# Designing a minibinder for a thioredoxin surface

How does a small protein grip a surface where greasy and polar groups lie side by side? Covering a nonpolar side chain is usually favorable, but covering a hydroxyl or backbone carbonyl takes away its water and calls for a replacement hydrogen bond. This largely helical site, on a thioredoxin from unclassified Nitrososphaerota, presents both kinds of group.

Target sequence: MAATKTMMSSLAGPVVLTDSNFANEIAKYPIILVDFWAPWCGPCRMVSPIIEQLAREYSGRVAFGKVNVDDNQITATSFGIQSIPTNIIFKGRRAVDVMVGARSRAEIETKLKQHLASNRDSIYE

Starting binder, 84 residues: RIKLDKDRKLSNKELEELLDELEENGGEGELSEEAEEVIIKNASERLGVPPDSFEYILKNALYMEGDIQKRFIKNIKILIKKKQ

Computed backbone of the complex, before any changes:
Amino acid sequence: MAATKTMMSSLAGPVVLTDSNFANEIAKYPIILVDFWAPWCGPCRMVSPIIEQLAREYSGRVAFGKVNVDDNQITATSFGIQSIPTNIIFKGRRAVDVMVGARSRAEIETKLKQHLASNRDSIYE
Amino acid sequence: RIKLDKDRKLSNKELEELLDELEENGGEGELSEEAEEVIIKNASERLGVPPDSFEYILKNALYMEGDIQKRFIKNIKILIKKKQ
Repeated sequence: MAATKTMMSSLAGPVVLTDSNFANEIAKYPIILVDFWAPWCGPCRMVSPIIEQLAREYSGRVAFGKVNVDDNQITATSFGIQSIPTNIIFKGRRAVDVMVGARSRAEIETKLKQHLASNRDSIYE
Repeated sequence: RIKLDKDRKLSNKELEELLDELEENGGEGELSEEAEEVIIKNASERLGVPPDSFEYILKNALYMEGDIQKRFIKNIKILIKKKQ
């Protein structure tokens, strides 16, 4: 028990989204950023640690999820994903912003702050 | 035209015919509530996803541009074949 607790230090990490849980998971959060990726994608490796960092920093304000497009083709094709990484911000189950290609932390964070500014009910602000 | 009885389990061929009809419309026609319900039930079962999850995904795809919708339906048919 103690060793398990220590190894789970990143409790606010991105949620793993699948074809089975996507609809339910994005409905849970007022704002969620979803990273569409695959293991063969070199540029996705640049975005993944940024997503992990932001998930910790924005815990309680913005949820983060990851969709492996190889394993979740139903979800990926329904959003017209043709290149990865692609990051989509959802508010109330609607896609409100799309970032195609690898983006810097500053660029992603600017988009998050824009969408958070329109939501004054954040429990951490 | 396939009979749309919600209690009837479709054969793989009948489901493919409904998906072919949806693909042909290119997302420009509205799918009847009965046809949509039958597709959701039968496709989600074969794909191994919860019906509610598939319903959201399908409805999202139906609002996309026609070529994206056609690719989605084609991919669904391919994935169903792989599960057989």

All structures and effects here are predictions, and none rests on a binding measurement. Each round makes substitutions in the binder and compares the result with the reference, the best design so far.

## Round 1

Problem: What does A61T, in helix 3 of the binder, do?

Solution: Predicted affinity decreases, so the starting design stays the reference. Threonine rests against target Ser78 as alanine does, but binder Tyr56 loses contact with target Ile26. The larger, branched side chain may shift how the helix sits.

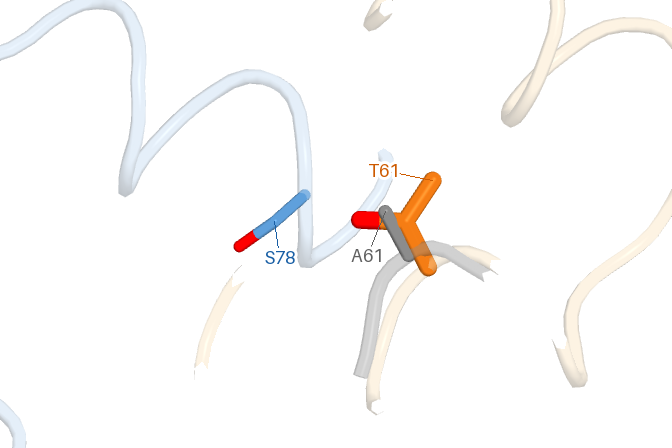
A61T beside target Ser78, with the old side chain in gray, the new one in orange and target residues in blue. Throughout, dashed lines are the polar contacts of just the one model drawn; a bond that most other predictions lack is treated as absent in the text.

## Round 2

Problem: How does the binder respond to Y56L, also in helix 3?

Solution: It underperforms badly in silico, with no reliable docked structure, and the substitution is dropped. Tyr56 lies against target Phe22, Ala23, Ile26 and Phe79 and hydrogen-bonds to the backbone of target Arg93. Leucine is hydrophobic too, but lacks the broad ring and hydroxyl that probably anchor this end of the interface.

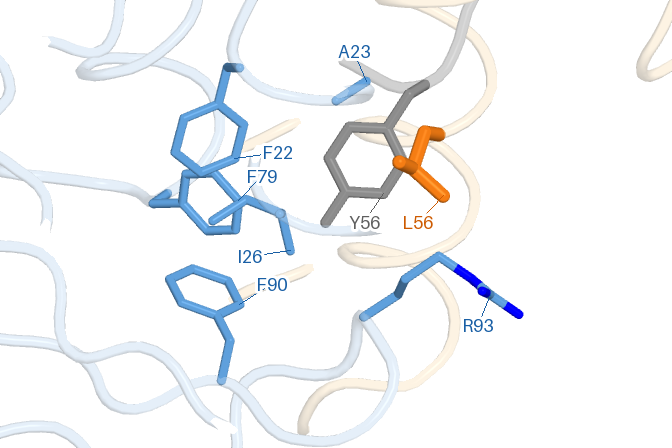
Y56L with target Phe22, Ala23, Ile26, Phe79, Phe90 and Arg93.

## Round 3

Problem: What follows from I57V/L79Y, in helices 3 and 4?

Solution: The pair is predicted to weaken binding sharply and is set aside. Both original residues touch target Ile74, and the variant cannot be placed with confidence. Valine might leave a gap or tyrosine might crowd the site, but their effects cannot be separated.

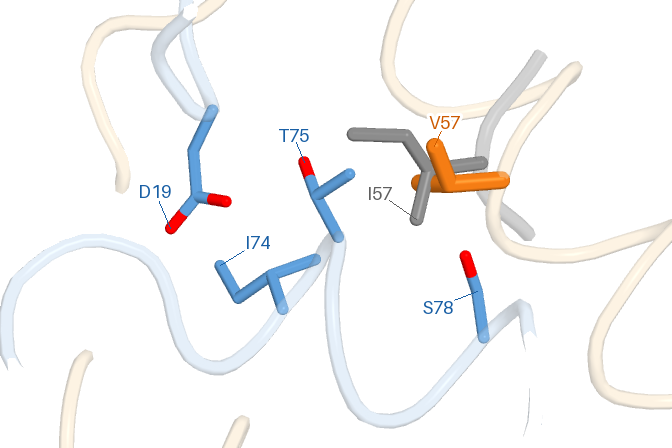
I57V with target Asp19, Ile74, Thr75 and Ser78.

## Round 4

Problem: What happens when L58E puts an acid in helix 3?

Solution: Predicted affinity decreases steeply, and leucine stays. Leu58 has no lasting contact with the target, yet the variant's binding mode becomes uncertain. One inference is that this position supports the binder's own hydrophobic packing, which a charge would disturb.

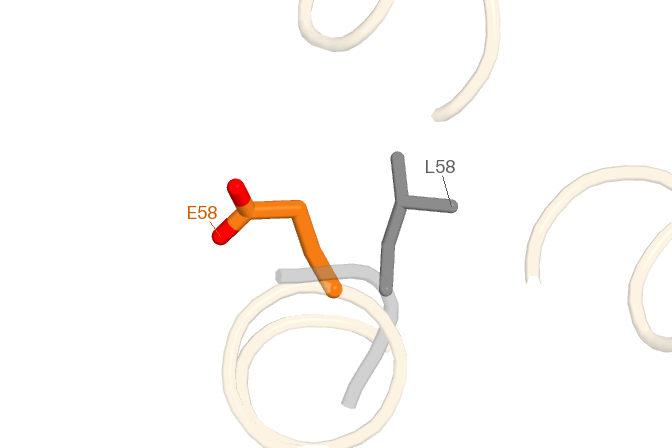
L58E laid onto the earlier design's pose, with no target residue near enough to draw.

## Round 5

Problem: How does F54V/N60T, both in helix 3, fare?

Solution: It is expected to hurt greatly, yields no dependable complex and is discarded. Binder Phe54 covers target Ile74, while Asn60 hydrogen-bonds to the backbone of target Ser78 and touches Phe79. Either shorter replacement could fall short of its partner, and both are beta-branched, a shape that helices disfavor.

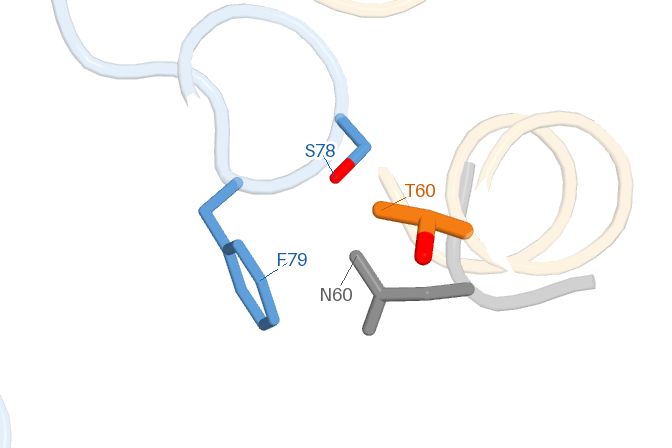
N60T laid onto the earlier design's pose, with target Ser78 and Phe79.

## Round 6

Problem: What comes of adding rings to helix 3 with S53F/A61H?

Solution: The variant falls far below the reference in silico and is not kept. Binder Ser53 hydrogen-bonds to the backbone of target Ser20, and Ala61 sits against target Ser78. No trustworthy arrangement emerges with the rings, perhaps because one or both spaces are too tight.

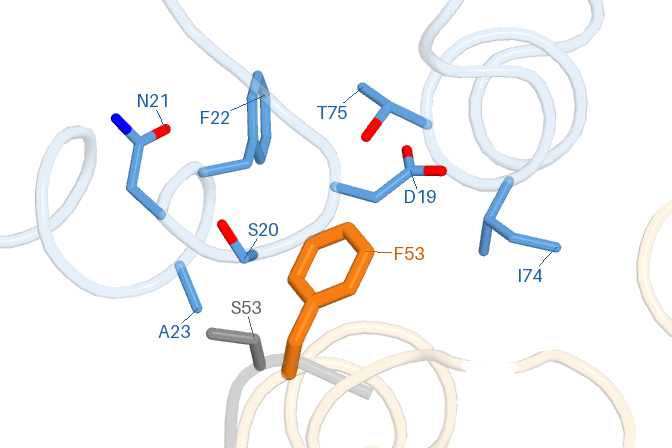
S53F with target Asp19, Ser20, Asn21, Phe22, Ala23, Ile74 and Thr75.

## Round 7

Problem: What is the effect of F54K, in helix 3?

Solution: Binding is predicted to weaken greatly, with no confident placement, so Phe54 remains. Its ring lies on target Ile74, which offers nothing to balance lysine's charge. Together with round 5, this suggests a need for a large nonpolar side chain.

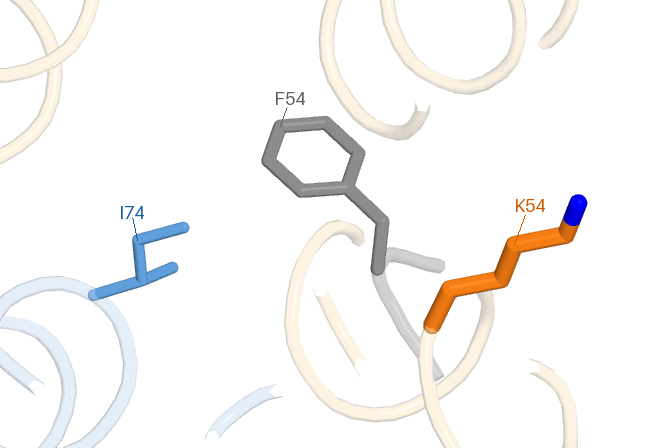
F54K laid onto the earlier design's pose, with target Ile74.

## Round 8

Problem: How does S53D, at the near end of helix 3, compare?

Solution: It strongly underperforms in silico, docking only uncertainly, and is rejected. Serine's hydroxyl can donate a hydrogen bond to the backbone of target Ser20, whereas charged aspartate cannot and would lie near target Asp19. Phenylalanine, tried in round 6, also lacks that hydroxyl.

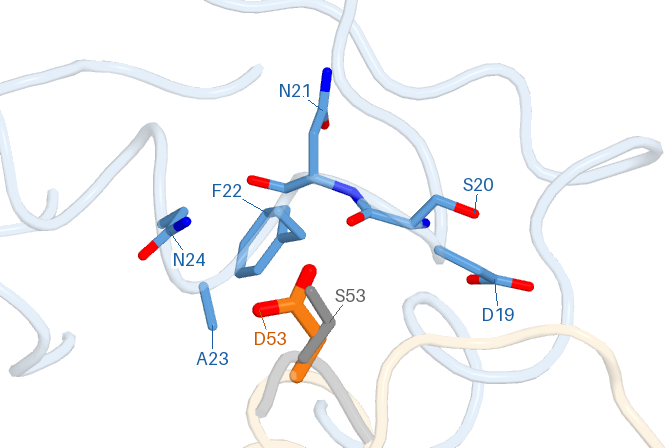
S53D with target Asp19, Ser20, Asn21, Phe22, Ala23 and Asn24.

## Round 9

Problem: What does E28L/L58F, in a loop and helix 3, bring?

Solution: Predicted affinity increases, and this becomes the reference. Neither position holds a steady target contact before or after, and binder Leu47, Ile57 and Ile76 actually lose touch with target Ile74. The contacts therefore do not explain the gain. Better internal packing would fit round 4, but neither substitution can be credited alone.

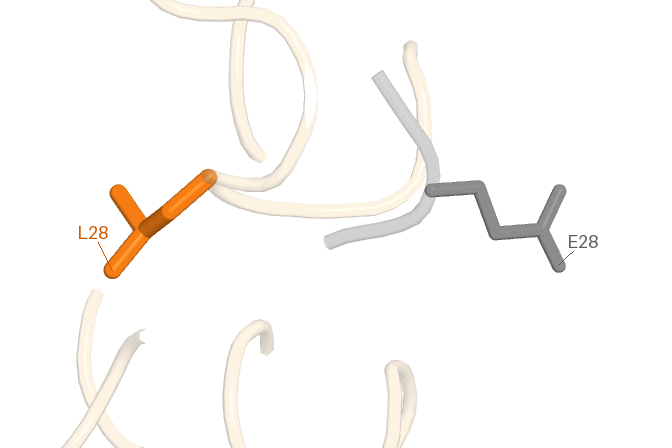
E28L with the old binder laid onto the new pose and no target residue near enough to draw.

## Round 10

Problem: What does I78K do in helix 4?

Solution: Predicted affinity is about level, so the reference stands. Binder Ile78 has no steady partner on the target, while lysine hydrogen-bonds to target Gln73. An exposed hydrogen bond competes with water, which may be why it adds so little.

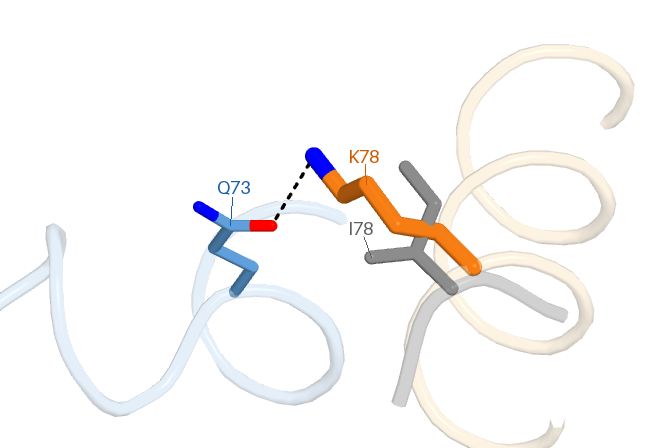
I78K with target Gln73.

## Round 11

Problem: Does V38A, in helix 2, matter?

Solution: It is expected neither to help nor to hurt appreciably, and is not adopted. Neither side chain engages the target consistently, and the binder seems to tolerate the smaller one.

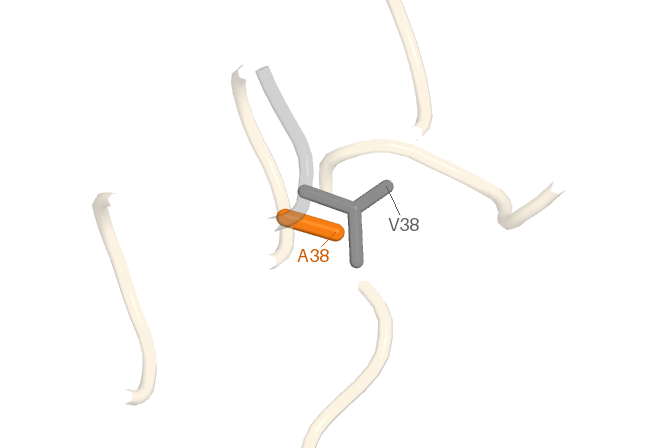
V38A, with no target residue near enough to draw.

## Round 12

Problem: What does lengthening an acid in helix 3 with D52E do?

Solution: The variant roughly matches the reference in silico and does not replace it. Both acids only graze target Asn24. Binder Met64 gains contact with target Ser78, and binder Ile68 with target Thr77, but extra contacts need not improve a design.

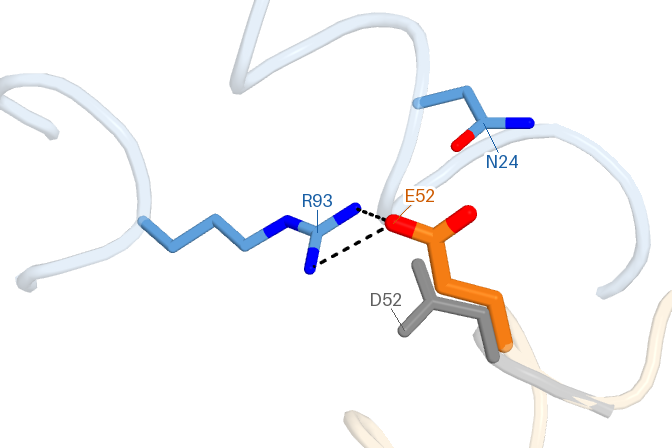
D52E with target Asn24 and Arg93.

## Round 13

Problem: How does E36M/I57H, in helices 2 and 3, perform?

Solution: The pair is predicted to strengthen binding and becomes the reference. Position 36 makes no steady target contact either way. Ile57 touches target Asp19 in the previous reference, whereas His57 nestles against target Phe22, Ile74, Thr75 and Ser78, hydrogen-bonding to the last two hydroxyl-bearing residues.

Binder Leu47 and Val49 gain contact with target Ile74, and binder Ser53 with target Ser20. Meanwhile, binder Val49, Tyr56 and Ala61 lose target Asp19, Ile26 and Ser78, respectively. Fuller occupation of the space around position 57 is a plausible cause, though Met36 may contribute.

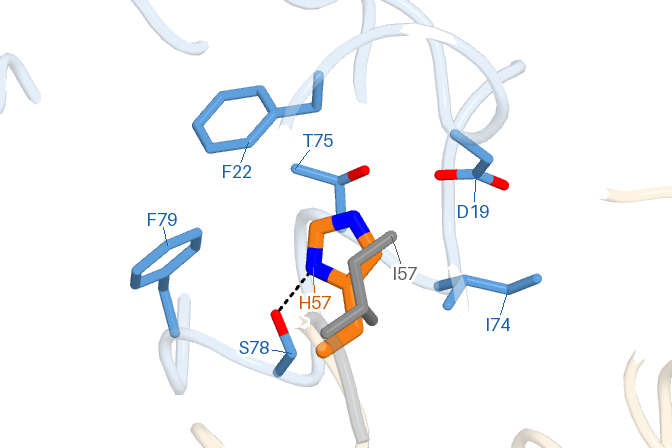
I57H with target Asp19, Phe22, Ile74, Thr75, Ser78 and Phe79.

## Round 14

Problem: What results from I68Y/F72A, in helix 4?

Solution: Predicted affinity decreases markedly, and the pair is dropped. Binder Ile68 rests on target Gly80, and Phe72 spans target Ile74, Thr77 and Ser78. Their replacements merely brush target Gln82 and Thr77, respectively. Binder Phe54 also loses target Ile74, and binder Asn75 loses its hydrogen bonds to target Thr77 and the Gln73 backbone. Removing the Phe72 ring probably loosens this side, although Tyr68 may share the blame.

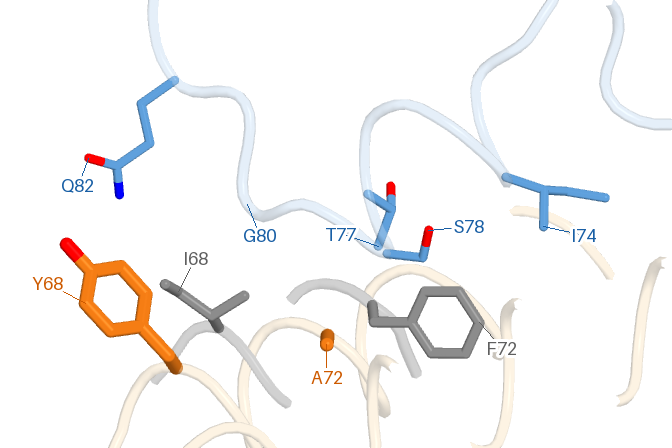
I68Y/F72A with target Ile74, Thr77, Ser78, Gly80 and Gln82.

## Round 15

Problem: What happens when H57L changes this helix 3 position again?

Solution: Leucine outperforms histidine in silico, giving a new reference. It keeps contact with target Ile74, Thr75 and Ser78, giving up Phe22 and the ring's hydrogen bonding, while its own backbone bonds to Ser78. Binder Asn60 adds a hydrogen bond to target Ser78, Tyr56 regains target Ile26, and Val49 moves from target Ile74 back to Asp19.

Histidine's polar groups thus appear dispensable. Shape may matter more: unlike the isoleucine and valine seen here earlier, histidine and leucine both branch farther from the backbone.

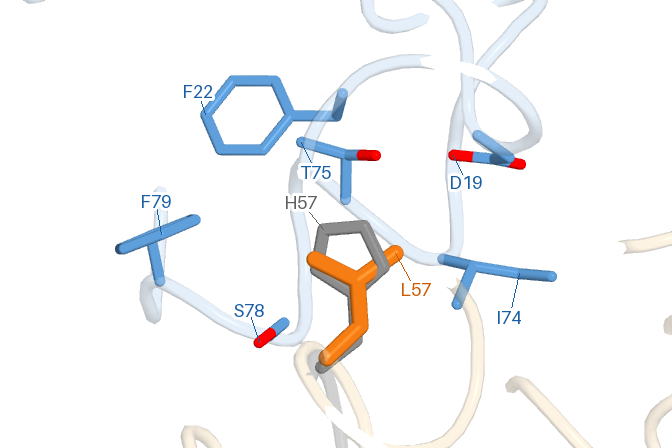
H57L with target Asp19, Phe22, Ile74, Thr75, Ser78 and Phe79.

## Round 16

Problem: What does I40V change in helix 2?

Solution: Predicted affinity hardly moves, and Ile40 stays. Neither residue has a steady target contact, and one methyl group seems to matter little here.

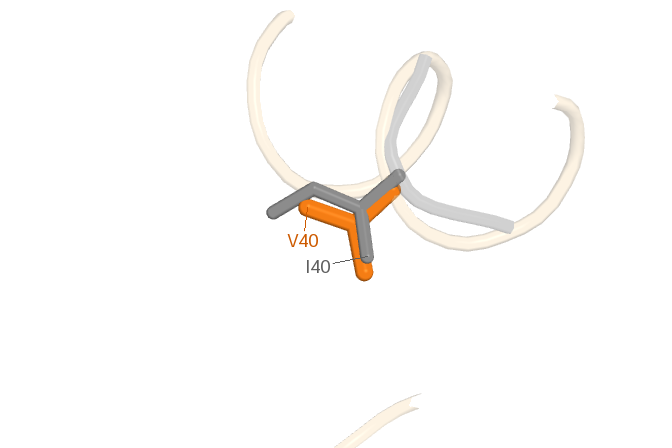
I40V, with no target residue near enough to draw.

## Round 17

Problem: And if it is combined with another helix 2 substitution, as M36Y/I40V?

Solution: The pair performs about like the reference in silico and is not carried forward. Both positions remain without lasting target contacts. Since I40V alone is neutral, position 36 appears to accept tyrosine as readily as methionine.

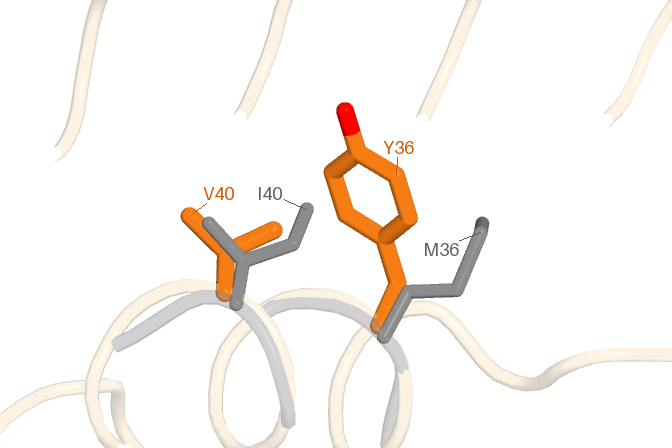
M36Y/I40V, with no target residue near enough to draw.

## Round 18

Problem: What is the effect of Y56Q/I76T, in helices 3 and 4?

Solution: These substitutions are expected to hurt, and the reference holds. Gln56 keeps only target Ala23, losing tyrosine's contacts with Phe22, Ile26, Phe79 and Arg93, including the backbone hydrogen bond. Thr76 no longer holds target Ile74 as isoleucine does. Binder Leu79 also loses Ile74, and Ala61 loses target Ser78. The result agrees with round 2 on the value of tyrosine, though either substitution may contribute.

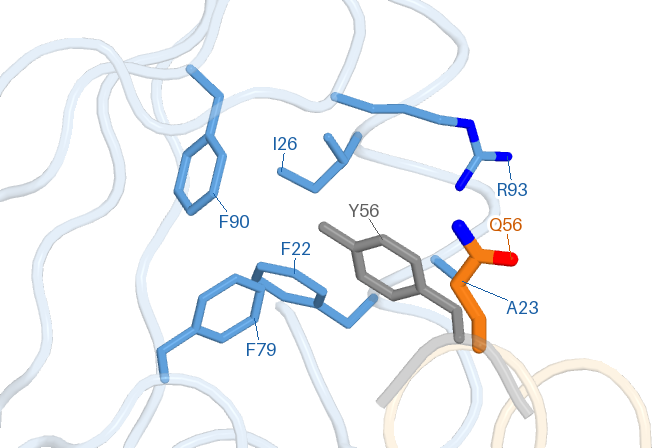
Y56Q with target Phe22, Ala23, Ile26, Phe79, Phe90 and Arg93.

## The resulting design

The best design comes from round 15 and carries E28L/E36M/I57L/L58F relative to the start. It far outperforms the starting binder in silico, with a confidently predicted interface.

Final sequence: RIKLDKDRKLSNKELEELLDELEENGGLGELSEEAMEVIIKNASERLGVPPDSFEYLFKNALYMEGDIQKRFIKNIKILIKKKQ

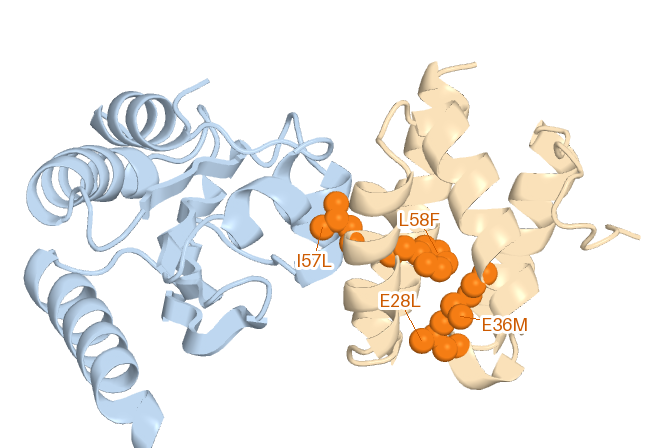
The final complex, with the target in pale blue, the binder in pale orange and side chains that differ from the start as orange spheres.

## What this target wants

The predictions favor a hydrophobic collar around target Ile74, made of binder Leu47, Phe54, Leu57, Phe72, Ile76 and Leu79. Large nonpolar side chains suit positions 54 and 72, and leucine is the best residue tried at 57. Binder Tyr56 supplies a further anchor, with its ring on the patch around target Phe22 and Phe79 and a hydrogen bond to the Arg93 backbone.

Around these, the models favor compact, neutral polar residues: binder Ser53 for the backbone of target Ser20, Asn60 for target Ser78, and Asn75 for the backbone of target Gln73. Position 61 does best as a small alanine, and position 58, behind the interface, as a hydrophobic residue.

They disfavor charge at binder positions 53, 54 and 58, added bulk at 61, and loss of the tyrosine at 56. On evidence from paired substitutions only, they also discourage a ring at 53 and shrinking 72.